The site on 2,4-dihydroxyhept-2-ene-1,7-dioic acid aldolase poses a problem of mixed chemistry. Its helices and adjoining loops interleave isoleucines, phenylalanines and glycines with lysines, arginines and glutamates, so a binder must cover nonpolar surface while accommodating nearby charges. The binder here is a 124-residue nanobody. All structures and effects on binding are computed by structure prediction, and none is measured.

Target sequence: MTMKASVQTDHASKYLQQLCKHFAHKVSVQYTPEKGDVDFGFGNCLMTADEKTLSFVCHADDRPRLGKIEGIISIHLEKFAWREDLELKWNYS

Starting nanobody: QVKLEESGGGLVQAGGSLRLSCAASERTLRNYIVAWFRQAPGAEREFVAVIIWYNDITYYADSVKGRFTISRDNAKVTVYLQMNNLKREDTAVYFCAVSSLLDVSRGFDDYKYWGQGTQVTVSS

Computed backbone of the complex, before any changes:
């Protein structure tokens, strides 16, 4: 099952790197300024950043697992992007 | 440390309803994900429902979707599980559990704090 979200920000790469650097202390992460691959064990999240857009594509076996990933990413982005009122809209497919 | 206390379990006829409560010792669970799990005799513990406290978004196991509703009360710091159209296969001990969303973990059911459980028995 797949879950996607994106948000417009001039700081997409900064937030991607902050998220990935923080998660790397806890779970397996590979990242560059433009791409992140976070493996939570029970699912994963692929992140991309360009000059204007921060995007997330997450995979897990079911909606409850995706829900936990949604909660983790959203609460951390809120903390790192405290100067902006960024709001992630998650779409399931 | 978060202390959790479940209540509202009991004996109910098939087709009936029960509402479980899970009261937390904290002033808020804003940074928490809160879930209900259940365990029937001789079975592994299984996920039932989850609520993300800060945005009130919910997810359900397929076996209970459309019959069960998870909700919260901010003022009472309490999570509810409304169980409608109960079936014999819903018979289990129901546990509430919480984990901080800030404490990233590798296991889906790695919830740090668990209640003692409340028995739900559905008779035919």
């Amino acid at each position: 099952m797949t879950m996607k979200a994106s948000v417009q920000t001039d700081h997409a790469s900064k937030y991607l790197q902050q998220l990935c650097k923080h998660f790397a202390h806890k779970v397996s992460v590979q990242y560059t300024p433009e791409k992140g691959d976070v493996d939570f064990g029970f699912g994963n999240c692929l992140m991309t950043a360009d000059e204007k857009t921060l995007s997330f594509v997450c995979h897990a076996d079911d909606r409850p697992r995706l829900g936990k990933i949604e909660g983790i990413i959203s609460i951390h982005l809120e903390k790192f992007a405290w100067r902006e009122d960024l709001e992630l809209k998650w779409n399931y497919s | 440390q978060v202390k959790l206390e479940e209540s509202g379990g009991g004996l109910v006829q098939a087709g009936g309803s029960l509402r479980l409560s899970c009261a937390a010792s904290e002033r808020t669970l804003r940074n928490y994900i809160v879930a209900w799990f259940r365990q029937a005799p001789g079975a592994e513990r299984e996920f039932v429902a989850v609520i993300i406290w800060y945005n009130d978004i919910t997810y359900y196991a397929d076996s209970v979707k459309g019959r069960f509703t998870i909700s919260r009360d901010n003022a009472k710091v309490t999570v509810y599980l409304q169980m409608n159209n109960l079936k014999r296969e819903d018979t289990a001990v129901y546990f509430c559990a919480v984990s901080s969303l800030l404490d990233v973990s590798r296991g889906f059911d790695d919830y740090k704090y668990w209640g003692q459980g409340t028995q739900v028995t559905v008779s035919s």

Numbering is sequential along each chain and follows no antibody scheme. Substitutions are always in the binder. Each variant is compared with the parent sequence, the best design so far, and is carried forward only where stated.

## Variant 1

Following Y59->E, L101->F and V104->G, the binder is predicted to bind much more weakly. In the parent, CDR2 Y59 hydrogen-bonds to target E70 and Y92, while CDR3 L101 lies on target G71, I72 and I75, and V104 on target F23, K26 and F40. The variant cannot be placed reliably. Acid near E70, added bulk at 101 and a missing side chain at 104 are all plausible liabilities.

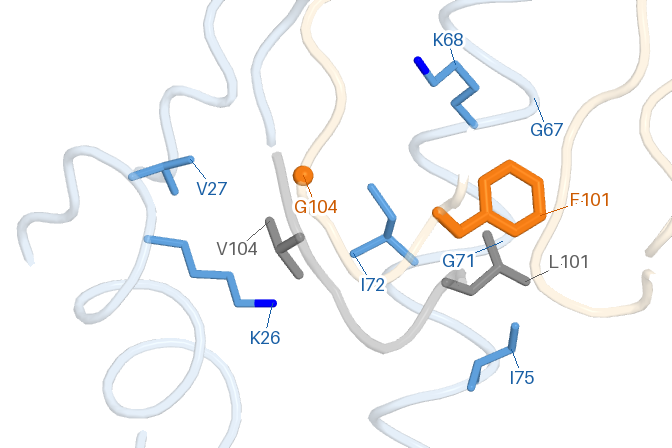
L101->F and V104->G near target K26, G71, I72 and I75, with old side chains gray, new ones orange and target residues blue. In every panel, a dashed line is a polar contact in that particular model; the text counts only contacts that most of the models share.

## Variant 2

The predicted effect of W53->V, I57->V and S105->R is stronger binding. In CDR2, position 53 makes no persistent contact either way, and V57 gains packing against target R63. CDR3 R105, like the serine, only grazes the target. Binder N31 now reaches target I75 and I52 reaches target G67 and K68, while F47 and Y59 lose contacts. The gain may reflect a resettling of the loops. This variant becomes the parent sequence.

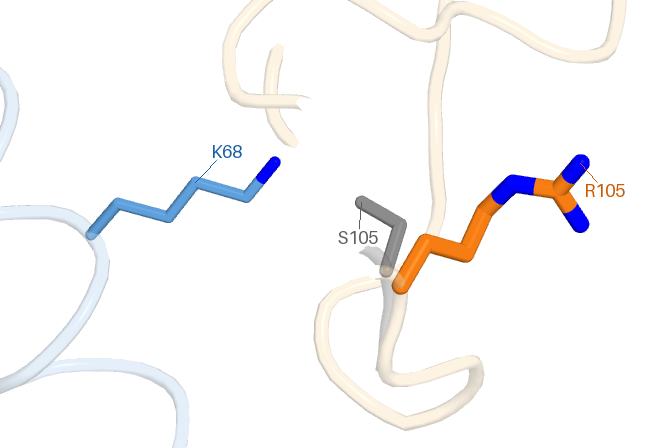
S105->R beside target K68.

## Variant 3

The predicted outcome of S99->V, V104->I and D109->N, all in CDR3, is a gain in binding. Positions 99 and 109 have no lasting target contact before or after. V104 rests on target F23 and F40, whereas I104 also reaches target K26, I72 and H76. The extra carbon probably fills this largely nonpolar pocket better, although its effect is not isolated. All three substitutions are carried forward.

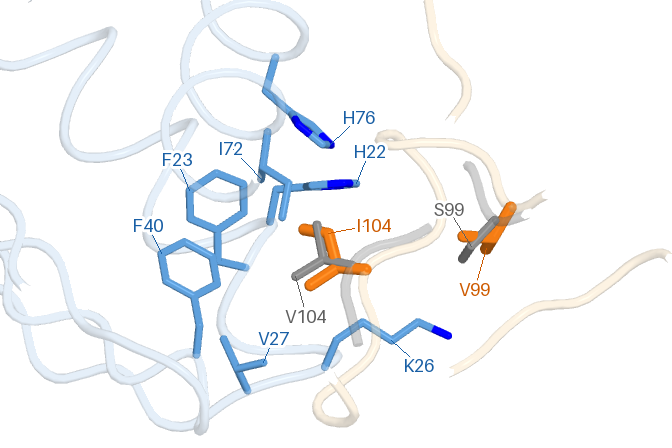
V104->I and S99->V, with target F23, K26, F40, I72 and H76.

## Variant 4

Upon T58->A, L101->W and F108->Y, the complex is predicted to form far less readily. CDR2 T58 only brushes target P64, but L101 lies against target G71 and I72, and CDR3 F108 sits among target F42, P64, R65 and K68. No dependable pose emerges. Tryptophan may crowd the helix, or the tyrosine hydroxyl may lack room.

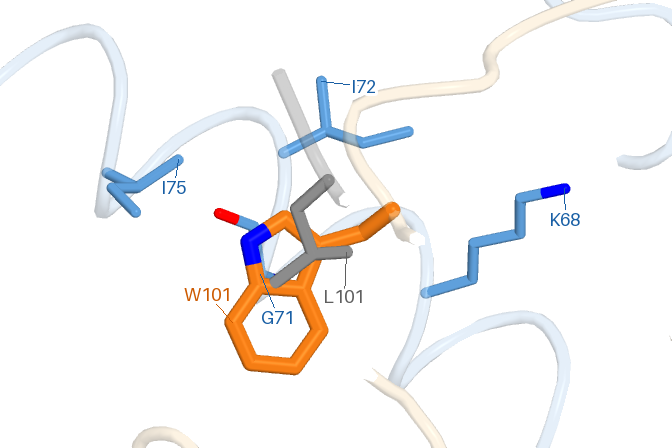
L101->W with target K68, G71, I72 and I75.

## Variant 5

Consider N31->D and V57->I. Relative to the parent sequence, predicted affinity is essentially unchanged. CDR1 position 31 still touches target I75. I57 adds target G67 to the R63 contact, and binder R106 gains a hydrogen bond to the backbone of target D39. These added contacts bring no net benefit, and the parent is retained.

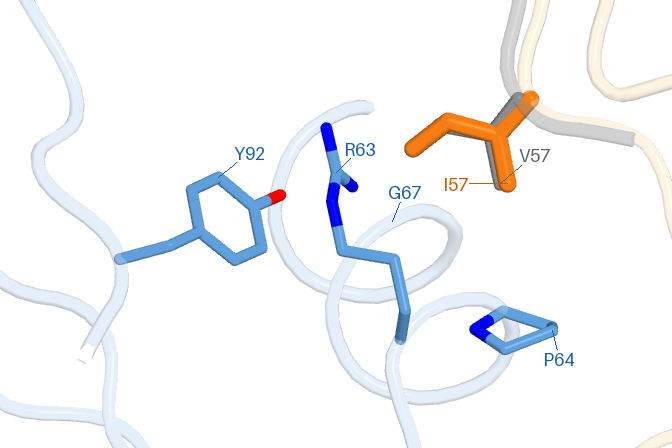
V57->I near target R63, P64 and G67.

## Variant 6

Under N31->I and Y54->F, predicted binding is better. Position 31 stays on target I75, and CDR2 position 54 stays on target G71, S74 and I75. Binder L101 also regains contact with I75. Both substitutions remove polar groups beside this isoleucine, which plausibly lowers the cost of excluding water. The pair enters the parent sequence.

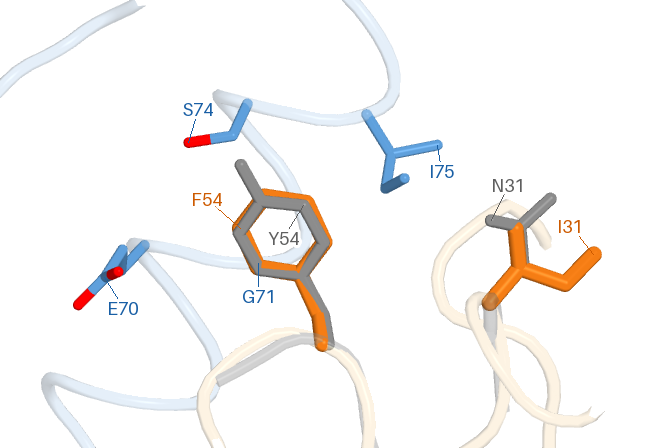
Y54->F and N31->I near target G71, S74 and I75.

## Variant 7

Following F54->S, N55->L and Y59->M in CDR2, the binder is expected to bind much more weakly. Serine cannot replace the ring covering target G71, S74 and I75. Leucine lacks the amide with which N55 can hydrogen-bond to target E70 and the G67 backbone, and methionine replaces the ring on target P64. With no credible pose, these explanations remain inferences.

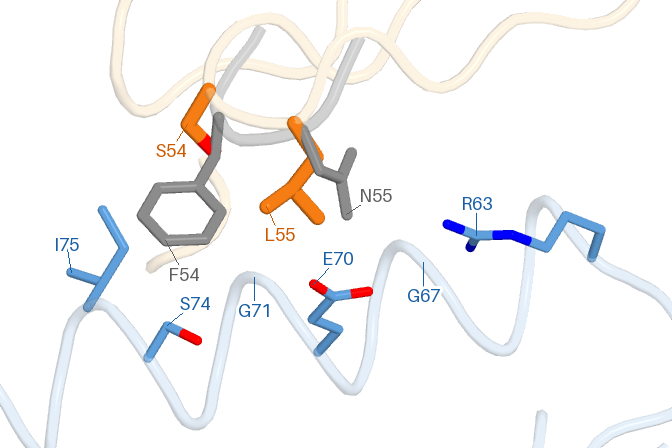
N55->L and F54->S near target G67, E70, S74 and I75.

## Variant 8

The computed effect of I104->V, G107->I and F108->L in CDR3 is much weaker binding. V104 no longer reaches target I72 or H76. I107 touches target I72, but the backbone hydrogen bonds from 107 and 108 to target K68 disappear, and L108 retains only target F42. Valine served at 104 in earlier parents, so suspicion falls mainly on the other two substitutions.

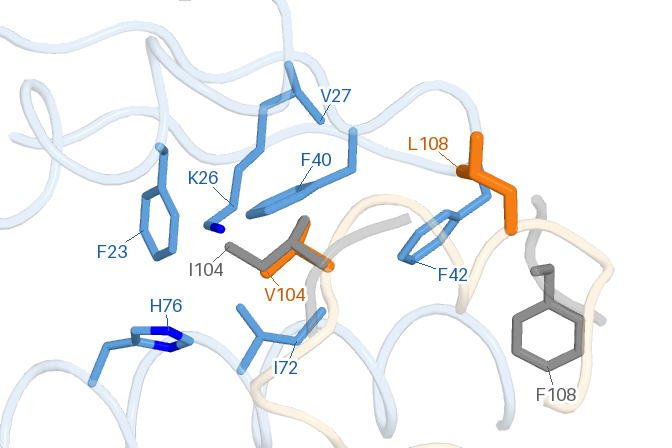
I104->V and F108->L with target F23, F40, F42, I72 and H76.

## Variant 9

The predicted outcome of L102->Y, G107->R and F108->L is a loss of binding. CDR3 Y102 keeps the leucine's contacts with target I75 and H76 and adds target K79. However, R107 merely skims target K68, L108 packs only against target R65, and both backbone hydrogen bonds to K68 are lost. The added contact apparently cannot compensate.

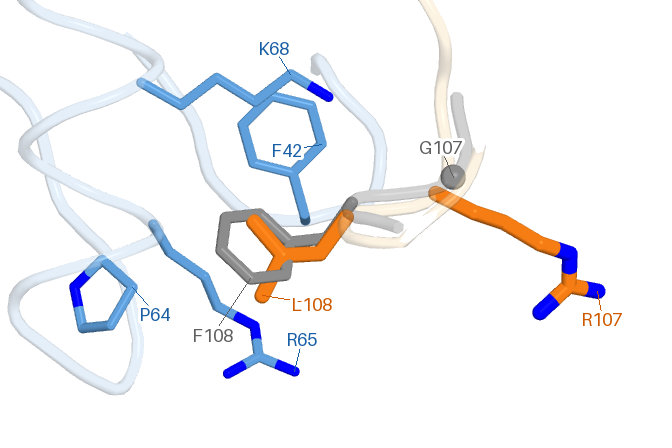
F108->L and G107->R with target F42, P64, R65 and K68.

## Variant 10

Upon I33->Q, I52->F and F108->D, the modelled complex forms far less readily. CDR1 Q33 loses most of the isoleucine's contact with target K68, and CDR2 F52 keeps K68 but loses target G67. D108 forms a salt bridge with target R65 at the expense of the ring's packing and the backbone bond to K68. Charge pairing seems a poor exchange for covering the aliphatic stems of these basic residues.

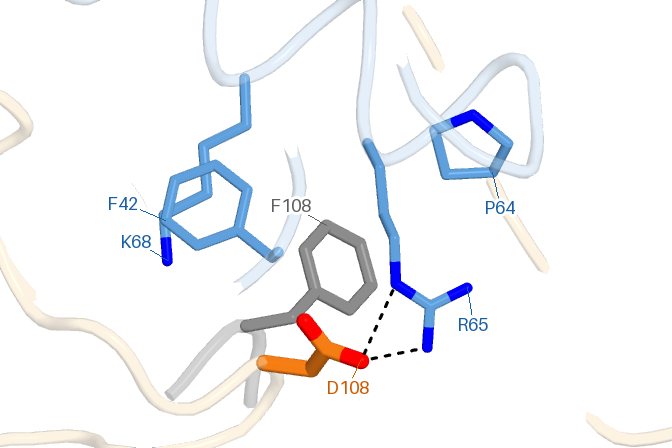
F108->D with target F42, P64, R65 and K68.

## Variant 11

Consider I52->D and L101->Q. Predicted affinity is greatly lowered. The binder adopts a different pose, in which D52 has left target G67 and K68 and only grazes target I75. Q101 holds none of the leucine's contacts with target G71, I72 and I75. Polar side chains probably suit this nonpolar stretch of helix poorly.

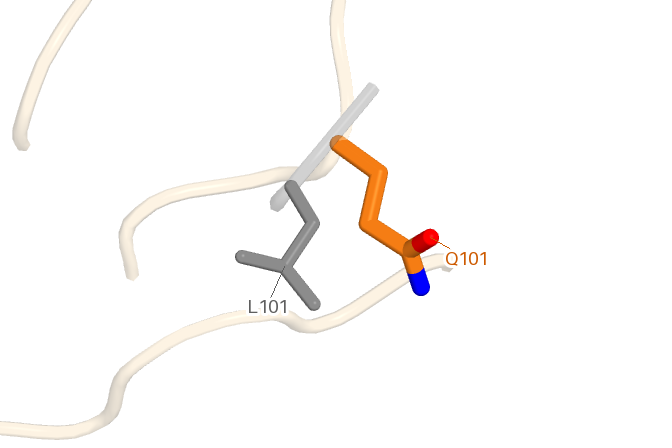
L101->Q, with the old binder laid onto the new pose and no target residue close enough to draw.

## Variant 12

Under Y59->P and L101->I, predicted binding is much worse. P59 still touches target P64, though proline may distort the binder's backbone. I101 keeps target G71 but trades I72 and I75 for K68. Binder I104 exchanges target H76 for V27, and F108 loses its backbone bond to target K68. Branching closer to the backbone at 101 may displace CDR3.

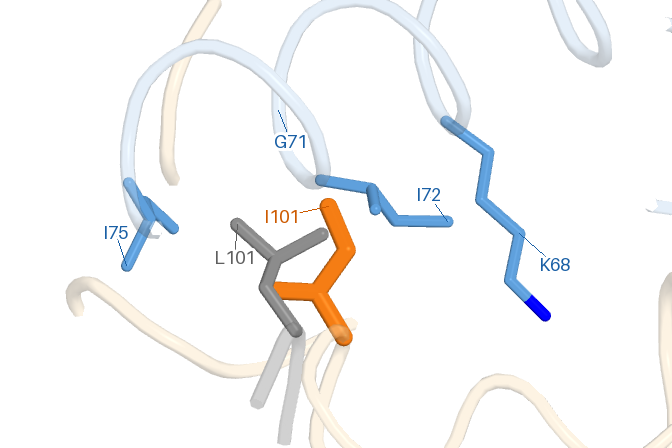
L101->I with target K68, G71, I72 and I75.

## Variant 13

Following N55->R and R106->D, the binder is predicted to bind much more weakly. R55 loses the hydrogen bonds to target E70 and the G67 backbone, and only brushes target S74 and L88. CDR3 position 106 stays in marginal contact around target V27 and F40. Although arginine complements E70 in charge, it appears too long for the asparagine's place.

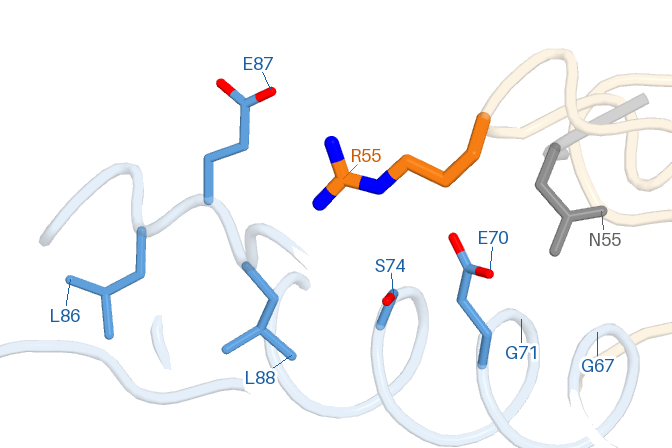
N55->R with target G67, E70, S74 and L88.

## Variant 14

The expected effect of I31->L, G107->T and F108->L is much weaker binding. L31 stays on target I75. T107 makes no stable contact, L108 keeps only target P64 and R65, and neither retains its backbone bond to target K68. That lysine instead bonds to the backbone of binder D103, while L102 and I104 lose target H76, suggesting a shifted CDR3.

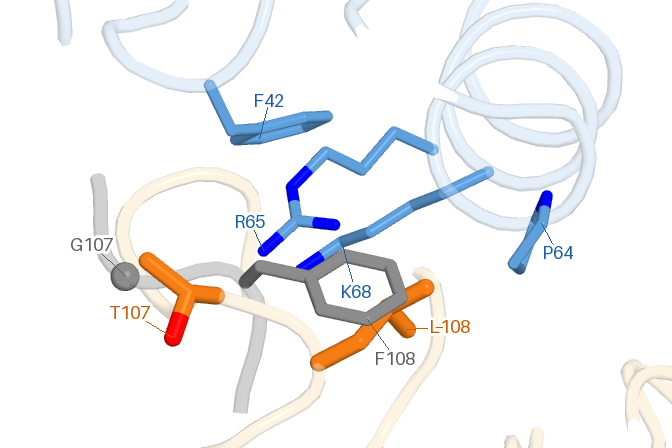
F108->L and G107->T with target F42, P64, R65 and K68.

## Variant 15

The predicted outcome of N55->W and Y59->S is a large loss of binding. No reliable placement is obtained. A bulky indole is unlikely to reproduce the hydrogen bonds of N55 to target G67 and E70, and serine offers little surface to target P64. Either could be responsible.

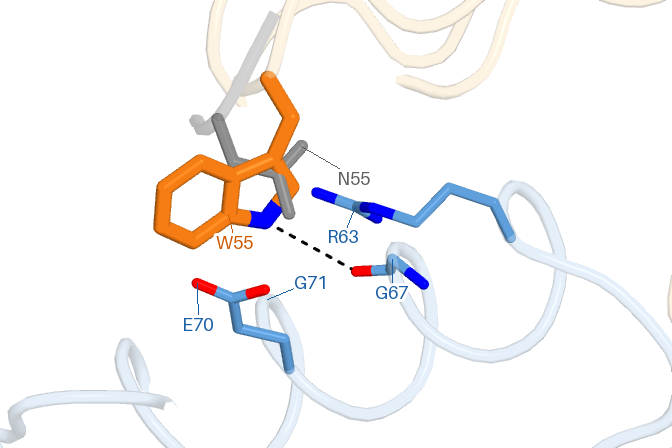
N55->W near target R63, G67, E70 and G71.

## Variant 16

Upon L101->D, L102->Y and R106->Q, the complex is expected to form far less readily. The pose is again uncertain. R106 is peripheral, and Y102 kept its contacts with target I75 and H76 in variant 9. The likeliest cause is therefore a carboxylate where L101 covers target G71, I72 and I75.

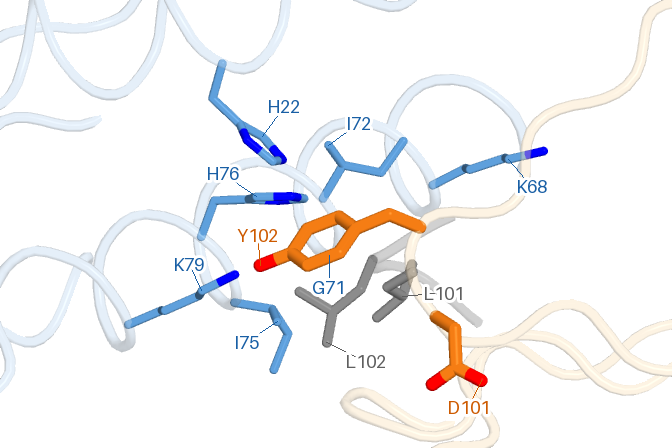
L101->D and L102->Y, laid onto the earlier design's pose, near target G71, I72, I75 and H76.

## Variant 17

Consider F54->Y, R106->L and N109->D. Relative to the parent sequence, computed affinity is lowered. Y54 keeps the same contacts with target G71, S74 and I75, L106 packs on target V27 and F40 where arginine only skimmed, and position 109 remains off the target. The contacts do not explain the loss, though two of the substitutions reverse changes from earlier improved variants.

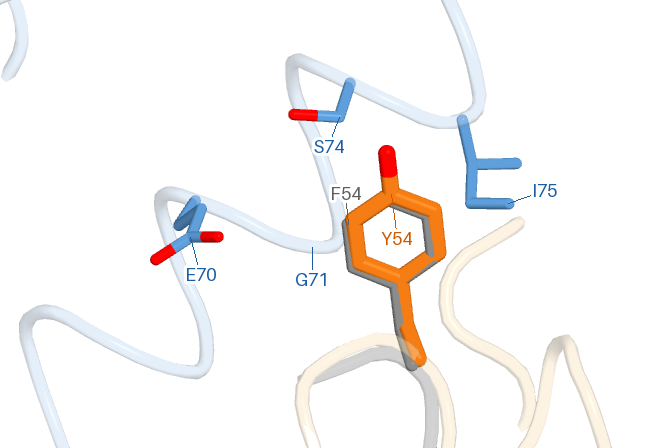
F54->Y with target E70, G71, S74 and I75.

## Variant 18

Under R30->A, I104->P and F108->L, predicted binding is much worse. CDR1 A30 gives up the salt bridge to target E78. P104 stays in its pocket but loses target H76, and L108 keeps only a glancing contact with target R65. Binder N55 also loses its bond to the target G67 backbone, suggesting that the interface loosens across the loops.

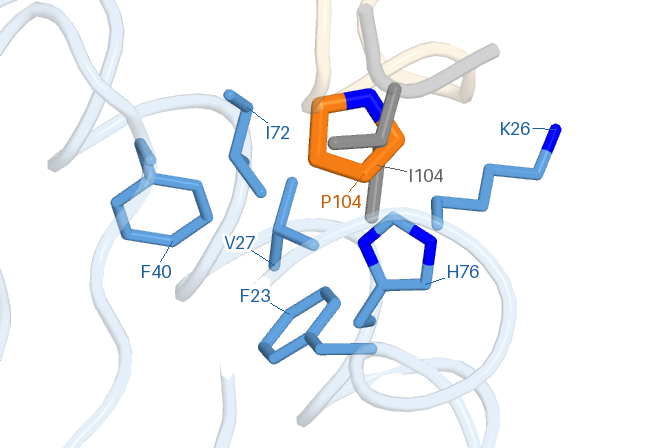
I104->P with target F23, K26, F40, I72 and H76.

## What the target favors

The best design is variant 6, which carries N31->I, W53->V, Y54->F, I57->V, S99->V, V104->I, S105->R and D109->N. Its interface is confidently modelled, and its predicted binding is far better than that of the starting nanobody.

Final nanobody: QVKLEESGGGLVQAGGSLRLSCAASERTLRIYIVAWFRQAPGAEREFVAVIIVFNDVTYYADSVKGRFTISRDNAKVTVYLQMNNLKREDTAVYFCAVVSLLDIRRGFNDYKYWGQGTQVTVSS

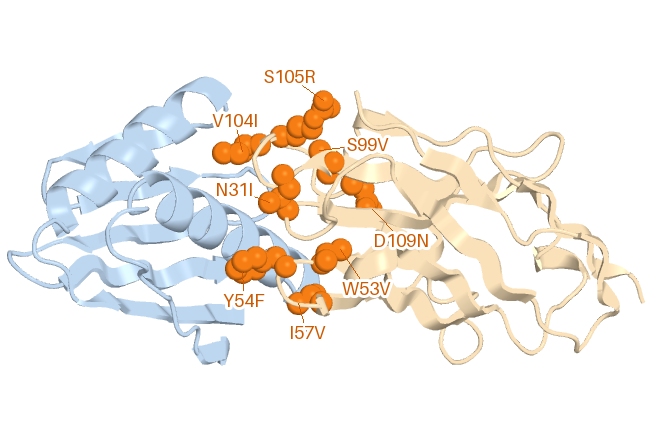
The final complex, with the target pale blue, the binder pale orange and side chains that differ from the start as orange spheres.

The predictions favor close nonpolar packing along the target helix bearing G71, I72 and I75, supplied by binder I31, F54, L101 and L102. At 101 they favor leucine itself, since every variant with an aromatic, polar, acidic or isomeric replacement fares much worse. Isoleucine at 104 suits the pocket around target F23 and F40. Binder F108 covers target F42, P64, R65 and K68, with I33 and I52 also against K68, and V57 and Y59 beside target P64.

The polar contacts to preserve are the backbone bonds from binder G107 and F108 to target K68, the hydrogen bonds from the compact N55 to target G67 and E70, and the salt bridge from R30 to target E78. The predictions disfavor a side chain at 107, a smaller residue at 108, bulk at 55, and charge in place of nonpolar packing. Because every variant combines substitutions, each of these single-position preferences remains an inference.